# Designing a minibinder against a B12-binding domain

The binder covers a patch of a B12-binding domain-containing protein made of one helix face, the loop leading into it, and a neighboring strand with its following loop. The patch offers nonpolar side chains to pack against and backbone groups available for hydrogen bonds.

Target sequence: MDRSRIKILMVKAGLEGHWAGLIVVSNALRDAGFEVIYGGNMTPAEVAATAAQEDVNVVGISSLTANYMLTVPAVIRGLKERGKGDVLLLLGGTIYEDDFDALKKMGVAGIFTPGTPMEEIVNFVREKTSAMVK

Starting binder, 71 residues: SDYFEGLNPAQQRVRAHEALQEYEADFRELIPRLGPSRWLRDIMYRILKQNLGDFYTDEQMRARIREVFGQ

Computed backbone of the complex, before any changes:
Amino acid sequence: MDRSRIKILMVKAGLEGHWAGLIVVSNALRDAGFEVIYGGNMTPAEVAATAAQEDVNVVGISSLTANYMLTVPAVIRGLKERGKGDVLLLLGGTIYEDDFDALKKMGVAGIFTPGTPMEEIVNFVREKTSAMVK
Amino acid sequence: SDYFEGLNPAQQRVRAHEALQEYEADFRELIPRLGPSRWLRDIMYRILKQNLGDFYTDEQMRARIREVFGQ
Repeated sequence: MDRSRIKILMVKAGLEGHWAGLIVVSNALRDAGFEVIYGGNMTPAEVAATAAQEDVNVVGISSLTANYMLTVPAVIRGLKERGKGDVLLLLGGTIYEDDFDALKKMGVAGIFTPGTPMEEIVNFVREKTSAMVK
Repeated sequence: SDYFEGLNPAQQRVRAHEALQEYEADFRELIPRLGPSRWLRDIMYRILKQNLGDFYTDEQMRARIREVFGQ
């Protein structure tokens, strides 16, 4: 077993176009050795249910609208209710800097904007999951 | 889905066809970049099923995927 069997659920928080970005990030994580579940569009309840069912270590949410301030707390609540409160939560997309501190305080571990290099995202996940012991 | 909000059934079918063309174009662009794989093919199926499953059969969706991936 040369991989840590880190499992990542990648979801899109809306039906906006431009699916390529989420797919490209998902592919980069898969190439780095992670097990990636591409969830497509999911509600917060679906995210939490799937994360529990698949026993994921990481949830990545892509949001290209300002509704992440509603989506993120709902996902976090759903995860906690299902005993998955220690899942590493990532948020990508058009995220305003004024919201970074609030999102981090809610429990978002990493925030990535469209300009973030792919390697930076992969390295962040690798670093944060290297000590994961469950 | 937001794609179909406010549309009558005929308008919905037109919008579904337009969305299908958009998804096919996206994947035709992604395949040379990422390489064809079962993983990428499964993602296309998930997107088509989630968004267009009321308008196309599984057989139709799989046929479009095979055409896009060069099967």

All structures here are predicted, and every change in binding is a computational estimate rather than a measurement. Each step mutates the template, meaning the best design so far.

## Step 1: F27I/W39S/Q50N

In the starting binder, F27 rests on target I23, W39 covers target S26, N27 and R30, and Q50 hydrogen-bonds to the backbone of target G39 and N41. Predicted binding is much weaker, and the variant cannot be placed reliably. Losing the broad tryptophan ring is a plausible cause, but the three effects cannot be separated.

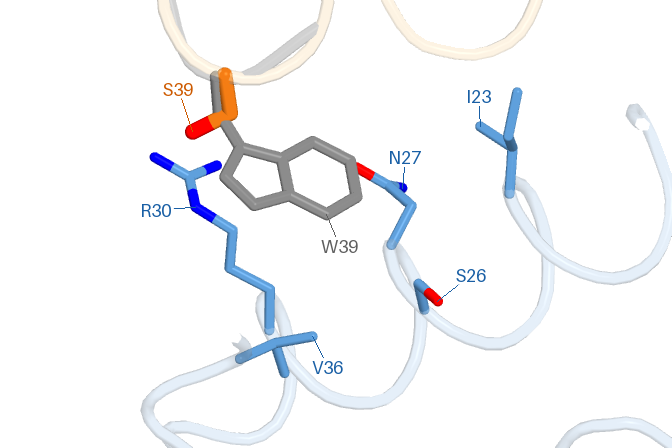
W39S laid onto the template's pose, with the old side chain gray, the new one orange, and target residues, including S26, N27 and R30, blue. Only one of the repeated predictions is pictured each time, with dashes for its possible hydrogen bonds; some don't hold up in repeat predictions, and the text doesn't count them.

## Step 2: L40R

L40, on binder helix 2, only grazes target I23. The mutation is expected to reduce affinity sharply, and no dependable pose emerges. So little contact is at stake that the likelier problem is fitting a long, charged arginine into nonpolar surroundings.

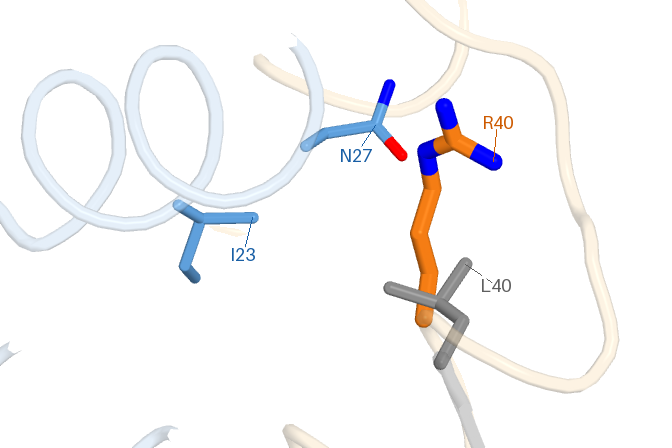
L40R beside target I23 and N27.

## Step 3: D2G/L30G/N51K

L30, on binder helix 1, sits against target I23. D2 brushes target L15, as does N51, which also skims target W19 and N41. The predicted effect is negative, and the binding arrangement is uncertain. Glycine at position 30 may cost both packing and helix stability, though the other mutations could contribute.

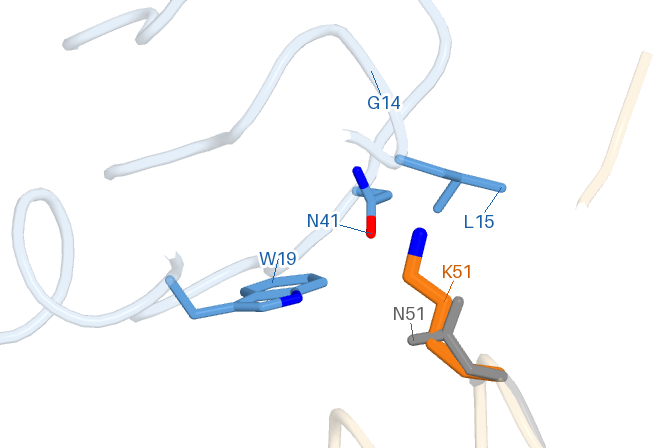
N51K laid onto the template's pose, near target L15, W19 and N41.

## Step 4: F27S/I43L/N51A

Binder F27 and I43 meet target I23 from different helices, I43 also reaches target Y38, and N51 makes only glancing contacts. Predicted affinity is lower, with no reliable pose. Trading an aromatic ring for a small polar serine may thin the hydrophobic contact, but that mutation is not tested alone.

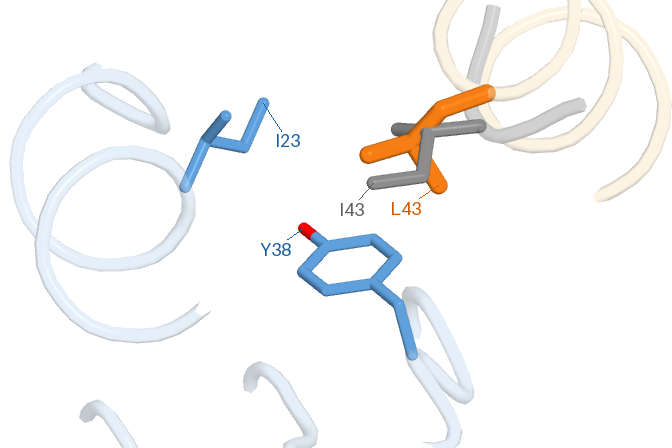
I43L with target I23 and Y38.

## Step 5: Q50L

Q50, on binder helix 2, lies against target G40 and hydrogen-bonds to the backbone on either side. Predicted binding is essentially unchanged, so the template stays. Leucine cannot form those bonds and only skims target G39, while binder D2 settles against target L15. The bonds appear dispensable here, or their loss is offset.

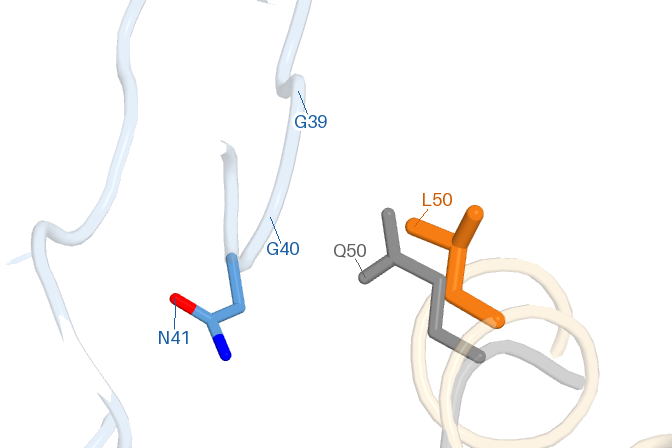
Q50L beside target G39, G40 and N41.

## Step 6: A25E

A25, on binder helix 1, has no lasting contact with the target. The predicted effect is neutral, and the mutation is not kept. Glutamate finds no steady partner either, suggesting that this position faces away from the interface.

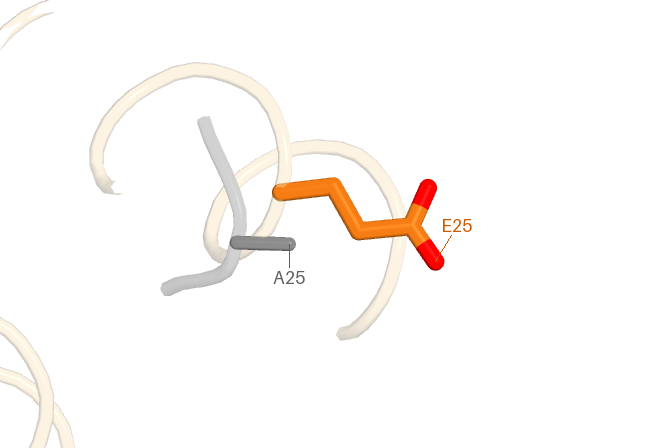
A25E, with no target residue near enough to draw.

## Step 7: S1F

The binder's first residue, S1, lightly touches target L15. Predicted affinity stays about level, and serine remains. Phenylalanine merely brushes target L15 and E16, perhaps because the chain end is too mobile to seat a ring.

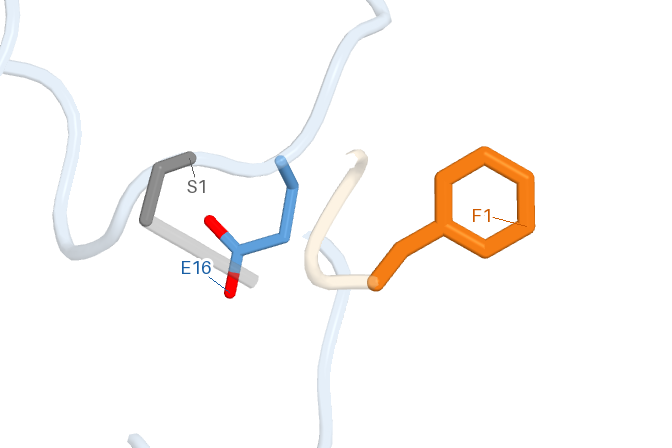
S1F near target E16, with the old binder laid onto the new pose.

## Step 8: D26E/R46L

D26, on binder helix 1, has no steady target partner. R46, on helix 2, lies against target Y38 and G39 and hydrogen-bonds to the Y38 backbone. The pair is expected to enhance affinity greatly, and the variant becomes the template.

E26 now hydrogen-bonds to target H18, L46 keeps the packing without the backbone bond, and binder W39 gains contact with target I23. Glutamate's extra methylene probably supplies reach, while leucine may cover the tyrosine without the cost of burying a charge. Either or both could matter.

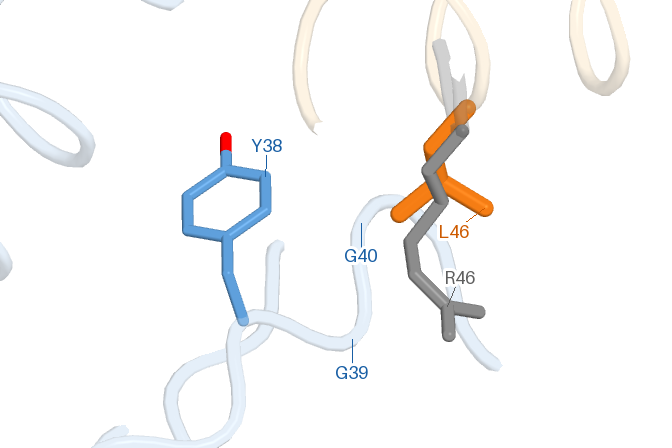
R46L with target Y38, G39 and G40.

## Step 9: Y23V

Y23, on binder helix 1, leans on target W19. Predicted binding is stronger, and valine is carried forward. It still meets target W19, which binder Y3 and E26 now also contact, and E26 gains a hydrogen bond to the backbone of target A20. A smaller side chain seems to let its neighbors approach the target.

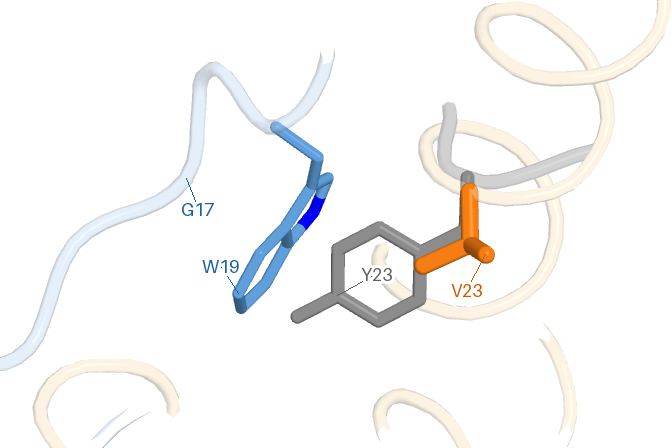
Y23V beside target G17 and W19.

## Step 10: W39R/I65V

Binder W39 spans target I23, S26, N27 and R30, whereas I65, on helix 3, makes no steady target contact. This variant is expected to be a much weaker binder, and its pose is unresolved. Arginine would remove the ring and bring positive charge near target R30, a likely penalty, although I65V might affect the binder's own fold.

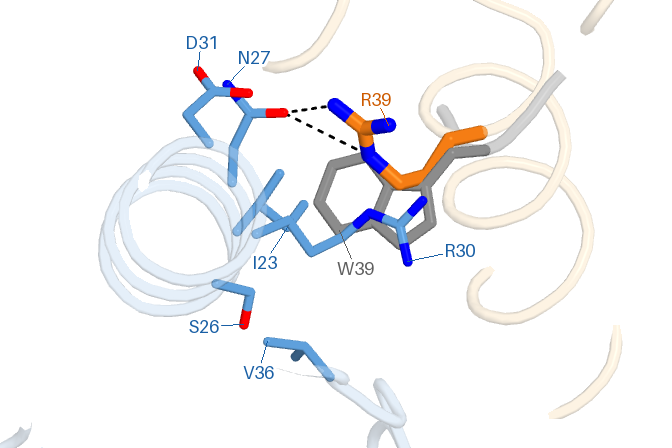
W39R among target residues including I23, S26, N27 and R30.

## Step 11: D2P/A19L/V23A

D2, in the binder's opening loop, contacts target L15. On helix 1, A19 has no steady partner and V23 meets target W19. The predicted effect is positive, and all three mutations enter the template.

P2 and A23 keep their positions' contacts, and L19 grazes target W19. Binder Y3 and E26 stop packing against that tryptophan, with Y3 moving to target L15 and E16 and hydrogen-bonding to the E16 backbone. A stiffer loop or less bulk at position 23 may allow this shift, but no single mutation can be credited.

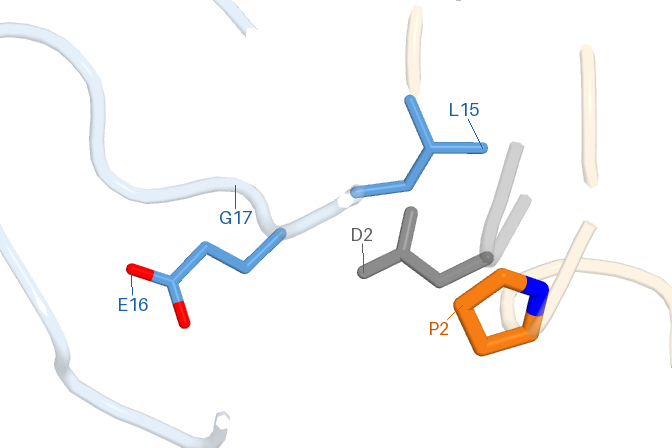
D2P with target L15, E16 and G17.

## Step 12: L30V

Binder L30 now bridges target A20 and I23. With valine, predicted affinity is lower. V30 retains A20 but loses I23, while binder E26 regains packing against target W19. Valine is probably too short to span both residues, and it is also less favorable in a helix.

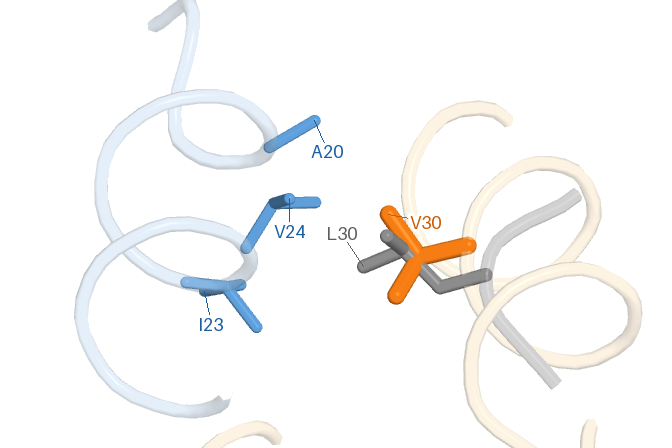
L30V facing target A20, I23 and V24.

## Step 13: E26S

Binder E26 lies against target H18 and hydrogen-bonds to the backbone of target W19 and A20. The mutation is expected to reduce affinity. Serine keeps only a faint contact with W19. Backbone NH groups at the start of a helix are good partners for a carboxylate, and serine likely lacks the reach and charge to use them.

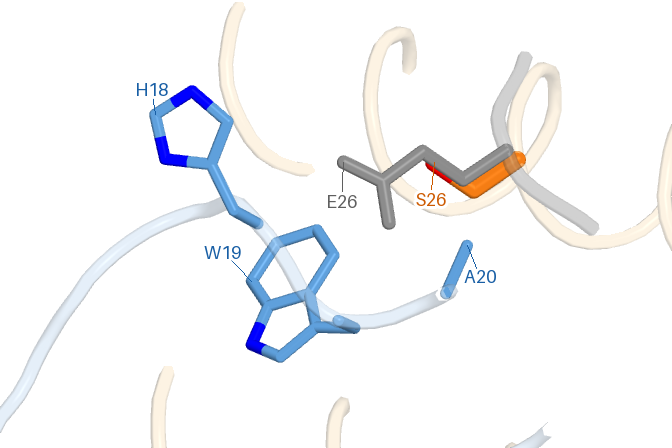
E26S near target H18, W19 and A20.

## Step 14: L34Y/Q50T

L34, on binder helix 1, contacts target N27, while Q50 hydrogen-bonds to the backbone of target G39 and N41. Predicted binding is far weaker. Y34 reaches target V24 and N27, and binder E22 picks up target H18 and W19, but T50 scarcely meets N41.

Since Q50L gives up the same hydrogen bonds without a predicted penalty, their loss is an incomplete explanation. Tyrosine's bulk or threonine's branching within a helix may disturb the fit.

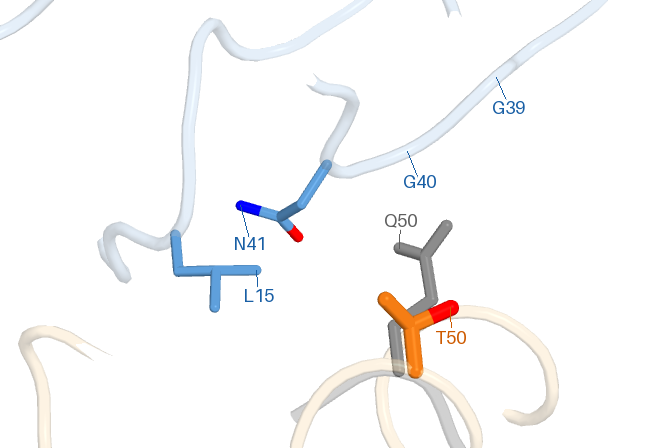
Q50T with target L15, G39, G40 and N41.

## Step 15: L30K/R33G/L34F

Along binder helix 1, L30 contacts target A20 and I23, R33 skims target V24, and L34 meets target N27. The predicted effect is strongly negative, leaving no trustworthy pose. Charge on a nonpolar patch, glycine in a helix and a bulkier residue at position 34 could each contribute.

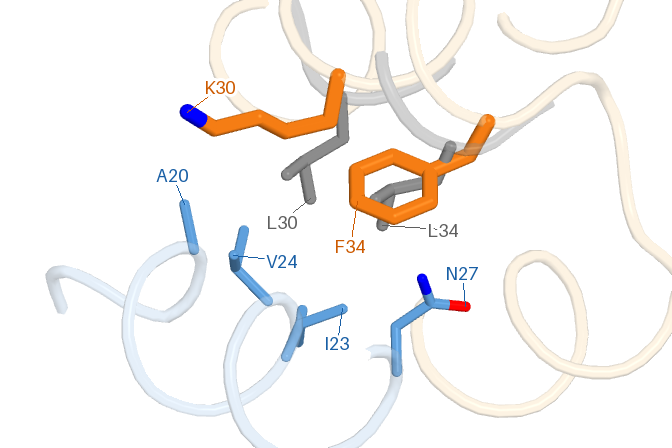
L30K and L34F laid onto the template's pose, near target A20, I23, V24 and N27.

## Step 16: P2N

Binder P2 rests against target L15. Predicted affinity hardly moves, and proline stays. Asparagine touches L15 only lightly, suggesting that neither this contact nor proline's rigidity is essential.

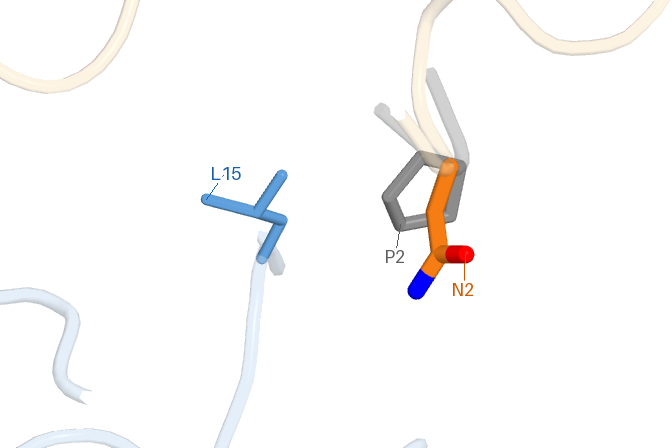
P2N beside target L15.

## Step 17: S1M/L30V

Binder S1 grazes target L15, and L30 spans target A20 and I23. The variant is expected to be a weaker binder. M1 settles onto L15 and binder E26 onto target W19, but V30 again loses I23. The outcome resembles that of L30V alone, so the added terminal contact apparently does not compensate.

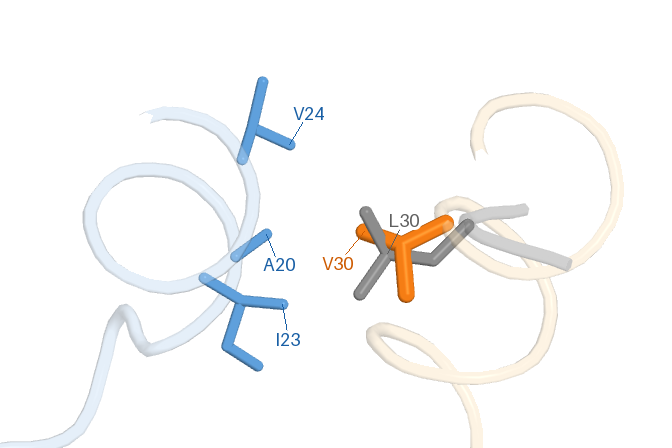
L30V with target A20, I23 and V24.

## Step 18: I43F

I43, on binder helix 2, fits against target I23 and Y38. Predicted affinity is much lower. Phenylalanine keeps both contacts and adds target S26, while binder E22 engages target G17 and H18. However, binder W39 loses target I23, and binder Y3 and N51 lose their hydrogen bonds to target G17 and N41, respectively. The larger ring probably acts as a wedge, shifting the rest of the interface.

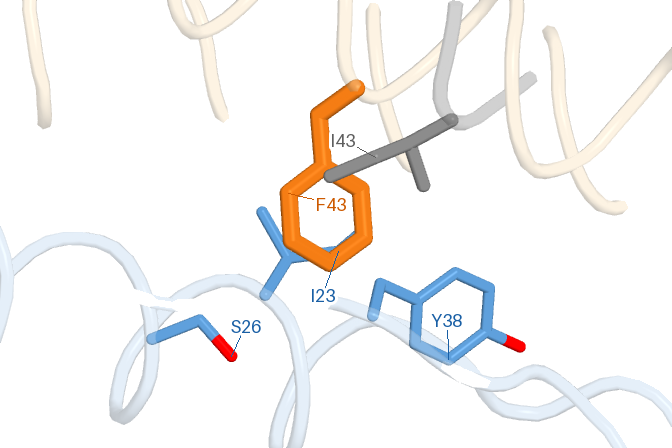
I43F among target I23, S26 and Y38.

## The best design and what this target wants

The best design comes from step 11. It carries D2P/A19L/Y23A/D26E/R46L relative to the start, and its predicted binding is much stronger.

Final sequence: SPYFEGLNPAQQRVRAHELLQEAEAEFRELIPRLGPSRWLRDIMYLILKQNLGDFYTDEQMRARIREVFGQ

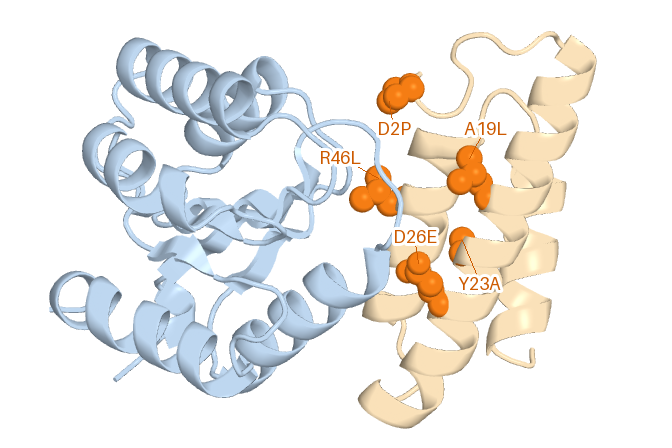
The whole final complex, with the target pale blue, the binder pale orange, and side chains that differ from the start as orange spheres.

The predictions favor a closely fitted hydrophobic center, with binder F27, L30, W39 and I43 gathered around target I23. Single mutations support leucine's reach at position 30 and isoleucine's moderate size at 43. The case for the aromatic rings at 27 and 39, and for leucine at 34, rests on combined mutations.

Around that center, they favor glutamate at binder position 26, reaching the backbone of target W19 and A20, and a small nonpolar residue at 23, which shares target W19 with binder I47. The best design also sets L46 against target Y38 and Y3 along the target loop from L15 to G17. Binder Q50 hydrogen-bonds to the other target loop, though leucine is tolerated there in the starting design. Binder positions 1, 2 and 25 appear permissive.

The predictions argue against shortening binder residues 26 or 30, enlarging 43, or placing arginine at 40, and less directly against positive charge at 30 or 39 and aromatic bulk at 34. Extra contacts appear to be worth little when they displace the existing fit.